The target is a HicA family addiction module toxin from Candidatus Wolfebacteria.

Target sequence: MKKLFVNTKSTSSSELEHIARKCDFRVVQGKKHTKIETTDGVFITTVPRHAKIKREVAKEIVKRMNEHGAGIEYI

Starting minibinder: GELERVRRRAERLYSRAAARAPRSPRAARHAAEVDFLLGVISDMQAALPGFSEEELQQELGYMRDILDEIEDWLDNN

Backbone model:
Amino acid sequence: MKKLFVNTKSTSSSELEHIARKCDFRVVQGKKHTKIETTDGVFITTVPRHAKIKREVAKEIVKRMNEHGAGIEYI
Amino acid sequence: GELERVRRRAERLYSRAAARAPRSPRAARHAAEVDFLLGVISDMQAALPGFSEEELQQELGYMRDILDEIEDWLDNN
Repeated sequence: MKKLFVNTKSTSSSELEHIARKCDFRVVQGKKHTKIETTDGVFITTVPRHAKIKREVAKEIVKRMNEHGAGIEYI
Repeated sequence: GELERVRRRAERLYSRAAARAPRSPRAARHAAEVDFLLGVISDMQAALPGFSEEELQQELGYMRDILDEIEDWLDNN
């Protein structure tokens, strides 16, 4: 499995969505926010639609994806 | 403060959704969504005052939008 990295200094919603797709998660666009789910529809996270996602928010998103097997390193 | 008020709101909505989860897959999903938000809130509280007012209001808006949608569903279903 390829190692995936999230930059602690600059994390966008687009970057997290891209990484989720590389992990074979579903990226589901909602009315005001994006959701990340497993391929069989189990909820993982929501993702705020921000150009810059605060480190604390991004870390929780990555943590939840890793709990579902993603293997993402937050640097 | 505002973040603590949002936490209390999230906790109430979690309780409402979890109570219905055994009979409603949609409610179970909403409980999981709120649980995620509670994790985010906990991490933010541990990192205050590292948020500017603008950054805090941006994240509060994101969380409130999600909680509004869940509350609306719970109120109407």

All structures and binding outcomes here were computed, not measured.

The first trial made Arg29Asn, Phe51Tyr and Ile70Val in the binder, and predicted binding was stronger. On helix 2, Arg29 had paired with target Glu37 but sat near the positive Lys35, whereas Asn29 hydrogen-bonded to the target backbone at Gly41 and Phe43. In the loop, Tyr51 kept the ring against target Lys54 and Glu56 and added a hydrogen bond to the latter. Position 70 made no lasting contact. Either set of new bonds may have helped, and this became the template.

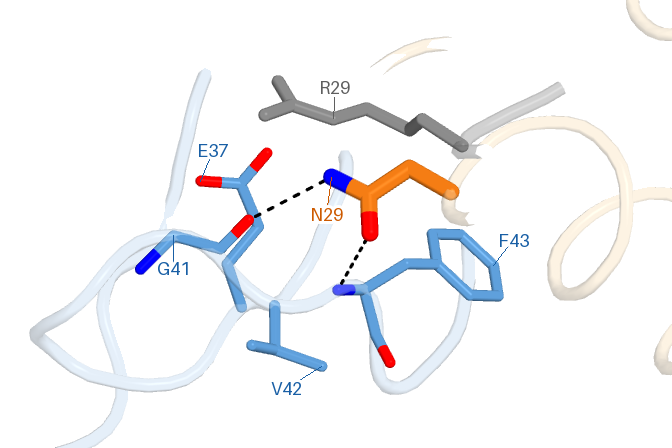
Arg29Asn beside target Glu37, Gly41, Val42 and Phe43, with the old side chain gray, the new one orange and target residues blue. Throughout, dashed lines are the polar contacts of just the one model drawn; only those that persist from model to model count as bonds in the text.

So here was the deal with Asp43Lys, Ala46Glu and Gln58Ala: the variant was predicted to bind worse than the template. Lys43 turned a repulsion with target Glu60 into a salt bridge, and Glu46 found no partner. Ala58, however, kept little of glutamine's contact with target His50, and binder Val40 lost target Val57. Those losses may have outweighed the new charge pair.

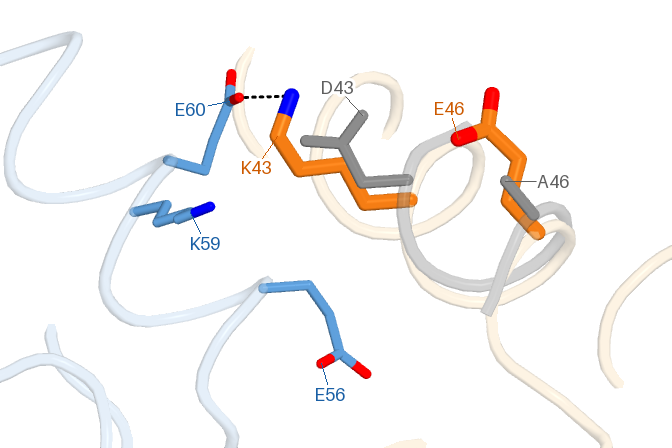
Asp43Lys and Ala46Glu with target Glu56, Lys59 and Glu60.

Assessed next were Tyr62Leu, Ile66Phe and Glu69Gln, and modelled binding fell far below the template's. These helix 3 positions had supplied hydrogen bonds to target Thr46 (Tyr62), packing against target His33 and Thr46 (Ile66), and a salt bridge to target Lys35 (Glu69). The variant could not be placed reliably, so I can only infer that disturbing all three was too much.

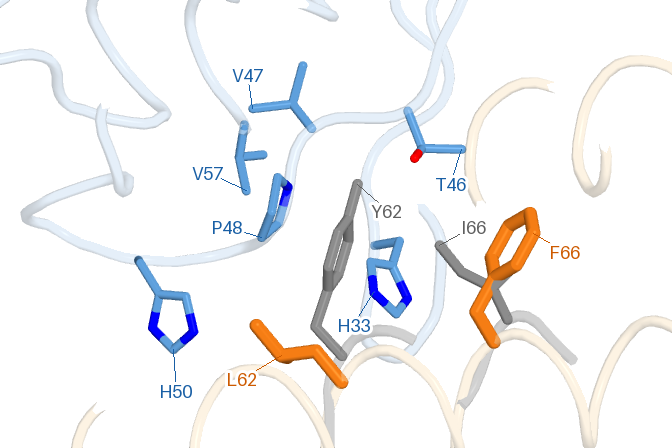
Tyr62Leu and Ile66Phe with target His33, Thr46, Val47 and Pro48.

Flagging Asn29Ser, Asp43Leu and Glu55Asp: probably looser than the template, going by the prediction. Ser29 lost asparagine's hydrogen bonds to the target backbone, plausibly for lack of reach, and binder Glu33 lost its salt bridge to target Lys35. Leu43 still lay against target Glu56 and Asp55 still paired with target Lys54, leaving serine the most visible suspect.

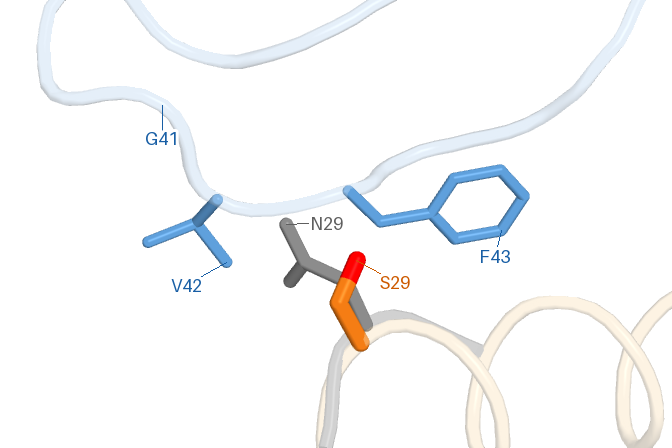
Asn29Ser with target Gly41, Val42 and Phe43.

Computed binding after His30Lys, Glu33Met and Glu59Thr was stronger. Met33 gave up a salt bridge to target Lys35 and instead lay against that residue and Phe43, a reasonable home for a flexible, greasy side chain. Yet Lys30 put a positive charge near the same lysine, and Thr59 dropped a hydrogen bond to target His50, so the contacts don't readily explain the gain. All three swaps joined the template.

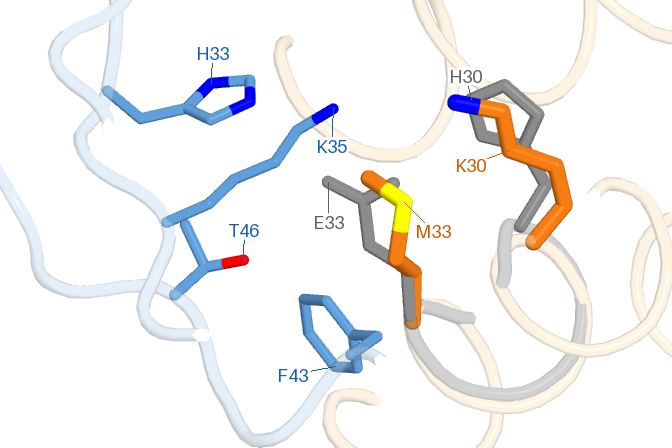
Glu33Met and His30Lys with target His33, Lys35, Phe43 and Thr46.

With Arg5Gln, Asp43Leu and Glu54Gly, the story was better predicted binding. Only position 43 had steady contact with the target: leucine stayed against target Glu56 while removing a negative charge near target Glu60. That relief is a plausible cause, though it wasn't isolated, and it would imply that Leu43's companions caused the earlier loss. This variant became the template.

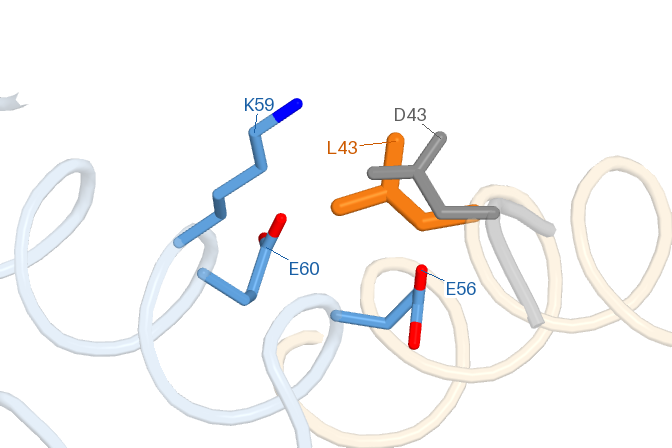
Asp43Leu with target Glu56, Lys59 and Glu60.

When Leu43Lys, Tyr51Phe and Tyr62Trp were assessed, the variant was predicted to bind less strongly than the template. Both aromatic swaps kept their packing but removed a hydroxyl, costing the hydrogen bonds from position 51 to target Glu56 and from position 62 to the backbone of target Thr46. Lys43 again paired with target Glu60, apparently without making up the difference.

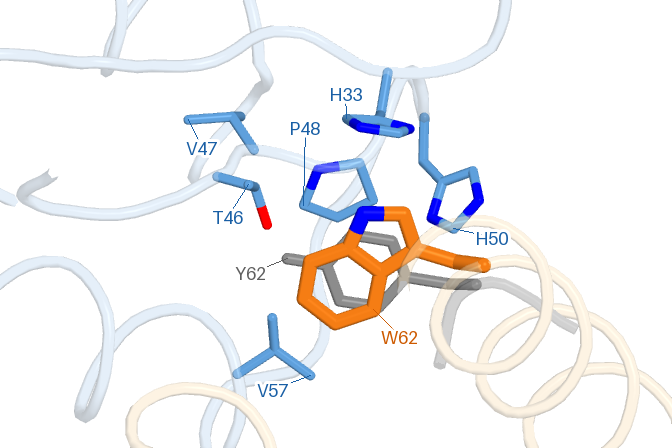
Tyr62Trp with target Thr46, Val47, Pro48 and Val57.

Flagging Tyr14Arg, Glu55Asp and Thr59Ile: expected to be far looser than the template. Position 14, on helix 1, had no steady contact either way, Asp55 kept the salt bridge to target Lys54, and Ile59 gained packing against target Lys54 and Val57. The visible loss lay elsewhere, in the salt bridge from binder Asp35 to target Arg64. That hardly explains so large a drop.

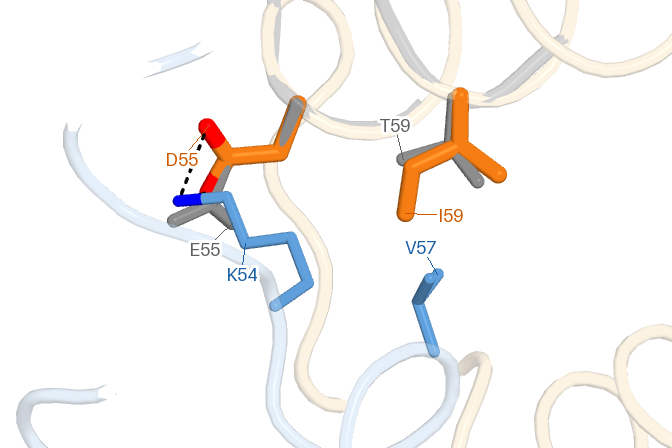
Glu55Asp and Thr59Ile with target Lys54 and Val57.

Predicted binding after Ala32Ser, Ala47Ser and Ile66Ala was weaker. Ser32 stayed against target Phe43, but Ser47 only grazed target Glu56, and Ala66 kept target His33 while losing Thr46. Binder Val40 also came away from target Val57 and Glu60. Extra contacts from binder Met33 and Phe36 seemingly didn't cover the lost nonpolar packing.

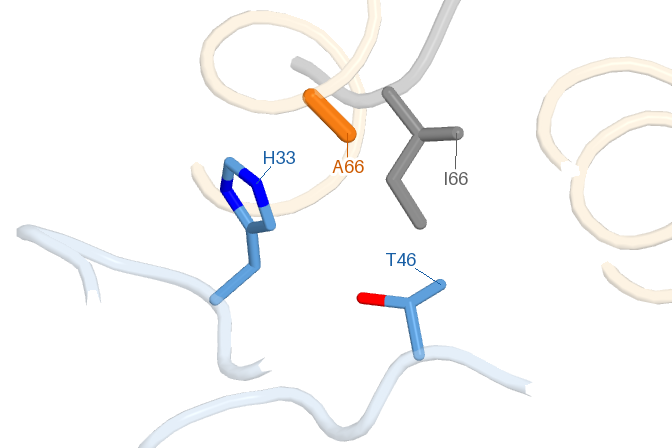
Ile66Ala with target His33 and Thr46.

Here was the deal with Met44Arg, Tyr51Asp and Gln58Asn: much worse binding in the model. Asp51 traded the ring's packing and its hydrogen bond to target Glu56 for a salt bridge with target Lys54. Meanwhile binder Glu55 lost that lysine, so the new acid seems merely to have replaced an existing partner. The shorter Asn58 scarcely reached target His50, and position 44 remained marginal.

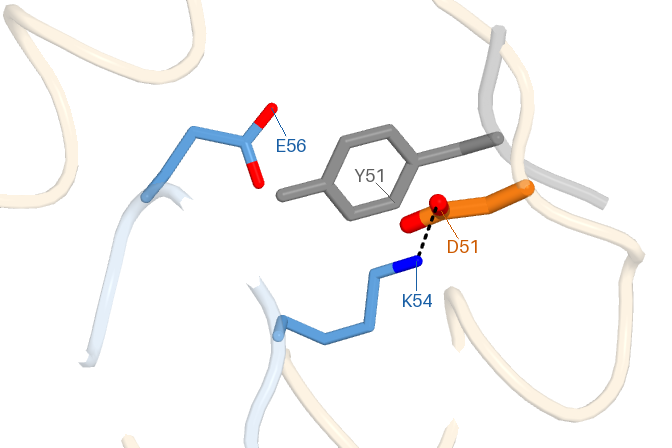
Tyr51Asp with target Lys54 and Glu56.

The next trial assessed Phe36Met, Leu43Ile and Glu69Ala, with computed binding far weaker than the template's. From helix 2, Phe36 had nestled among target Thr45, Glu60, Ile61 and Arg64. Methionine picked up target Thr46 but missed the hydrophobic Ile61. Ala69 lost both a hydrogen bond to target His33 and the salt bridge to target Lys35, while Ile43 kept leucine's contact. Position 36, position 69 or both could be responsible.

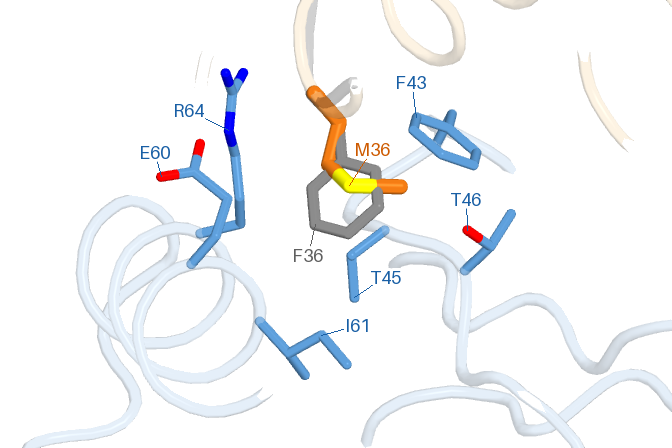
Phe36Met with target Thr45, Thr46, Glu60, Ile61 and Arg64.

Flagging Phe36Glu, Gln58Leu and Asp65Glu: predicted to be much looser than the template. Glu36 hydrogen-bonded to target Thr45 and the Thr46 backbone but left target Glu60 and Ile61. Leu58 lost target His50, and Glu65 touched target Lys32 without aspartate's salt bridge. Pulling a carboxylate out of water is costly, so the new bonds were probably poor payment for the ring.

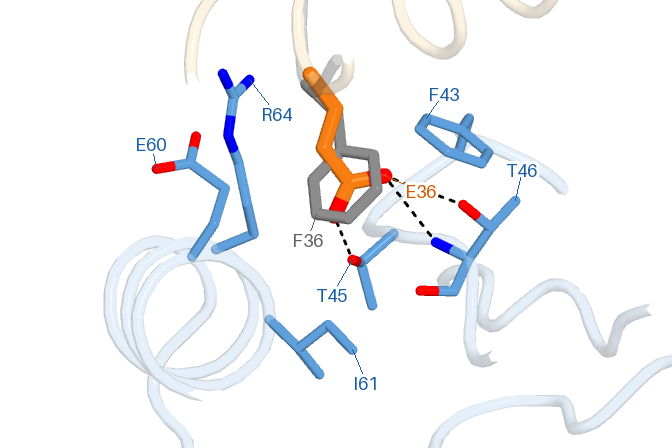
Phe36Glu with target Thr45, Thr46, Glu60, Ile61 and Arg64.

After Gly39Ala, Ala47Val and Tyr51Trp, modelled binding was weaker. Locally, little was lost: Ala39 met target Glu60, Val47 stayed on target Glu56, and Trp51 reproduced tyrosine's contacts. But binder Val40 and Tyr62 both left target Val57, and binder Asp35 lost its backbone hydrogen bond to target Arg64. Three larger residues may have nudged the surfaces apart.

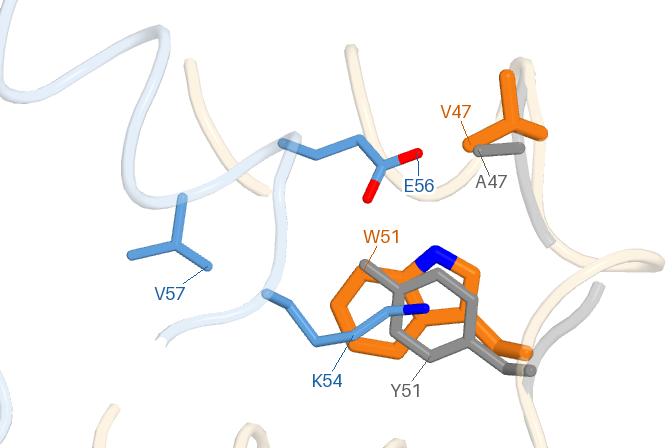
Tyr51Trp and Ala47Val with target Lys54, Glu56 and Val57.

As for Ala47Arg, Glu55Trp and Gln58Ile, the upshot was far worse predicted binding. Arg47 gained a salt bridge to target Glu56 but also approached the positive Arg55 next to it on the target. Trp55 lay against target Lys52 and Lys54 with no charge to pair with them, while Ile58 kept target His50. The new repulsion and lost salt bridge are both plausible causes.

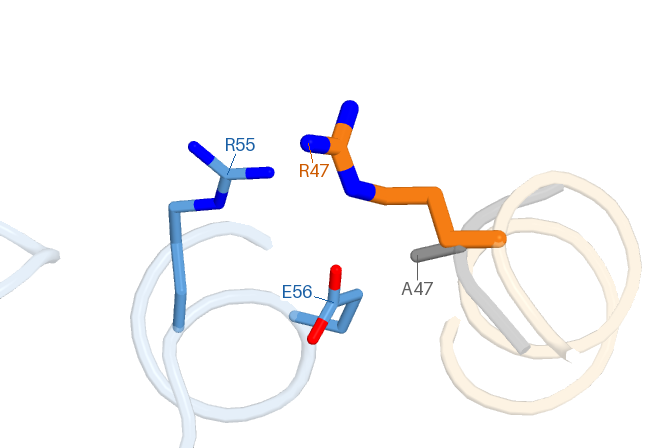
Ala47Arg with target Arg55 and Glu56.

Assessed together, Met33Arg, Thr59Leu and Glu69Arg were predicted to bind far less strongly than the template. No trustworthy arrangement of the complex emerged, so there were no new contacts to read. Met33 and Glu69 had both touched target Lys35, and I suspect that two arginines there, with binder Lys30 already close, concentrated too much positive charge.

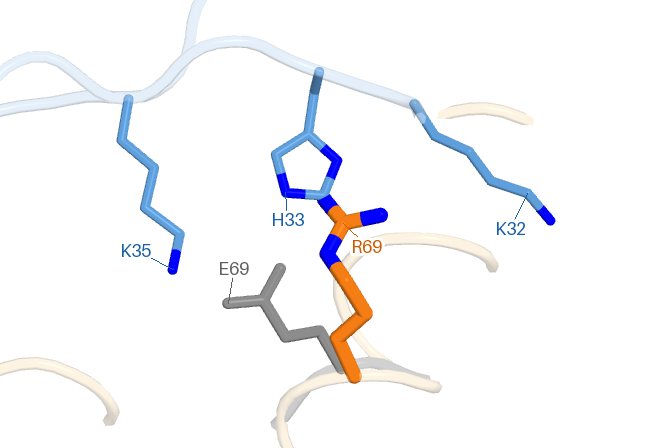
Glu69Arg, with the variant overlaid on the template's pose, beside target Lys32, His33 and Lys35.

Flagging Asn29Ser, Met44Tyr and Glu55Asp: computed to be far looser than the template. Ser29 again lost the hydrogen bonds to the target backbone, while Asp55 kept its salt bridge. Tyr44 only brushed target Lys54, Glu56 and Val57, yet binder Tyr51, Ala47 and Val40 lost their respective packing on those residues, suggesting that the ring crowded its neighbours.

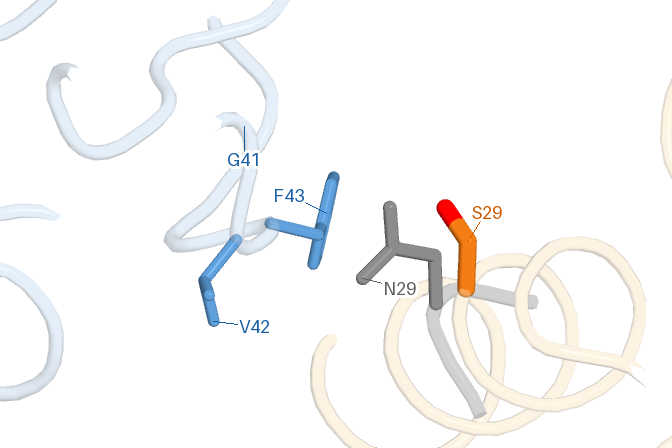
Asn29Ser beside target Gly41, Val42 and Phe43.

The best design overall came from the sixth trial and was predicted to bind far better than the start. It carried Arg5Gln, Arg29Asn, His30Lys, Glu33Met, Asp43Leu, Phe51Tyr, Glu54Gly, Glu59Thr and Ile70Val.

Final sequence: GELEQVRRRAERLYSRAAARAPRSPRAANKAAMVDFLLGVISLMQAALPGYSEGELQQTLGYMRDILDEVEDWLDNN

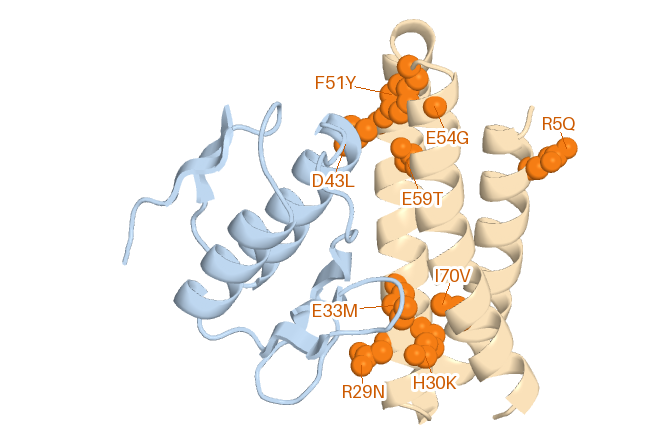
The final complex, with the target pale blue, the binder pale orange and side chains that differ from the start as orange spheres.

Since swaps always came in groups, the preferences at single positions are inferences. On binder helix 2, the predictions favor Asn29 for bonding to the target backbone at Gly41 and Phe43, and an aromatic Phe36 reaching target Ile61. Around those, they favor nonpolar residues of modest size: Ala32 and Met33 on target Phe43, Val40 on target Val57, and Leu43 and Ala47 by target Glu56. In the loop and helix 3, they favor tyrosines at 51 and 62, which both pack and hydrogen-bond at target Glu56 and Thr46 respectively, supported by Gln58 on target His50 and Ile66 on target His33 and Thr46. Binder acids Asp35, Glu55, Asp65 and Glu69 complete the interface by pairing with target Arg64, Lys54, Lys32 and Lys35, in that order.

The predictions went against designs that replaced the ring at 36, changed either tyrosine, shortened 29, 55, 58 or 66, enlarged 44 or 47, or put arginines by target Lys35. A new salt bridge did not rescue any variant that gave up established contacts.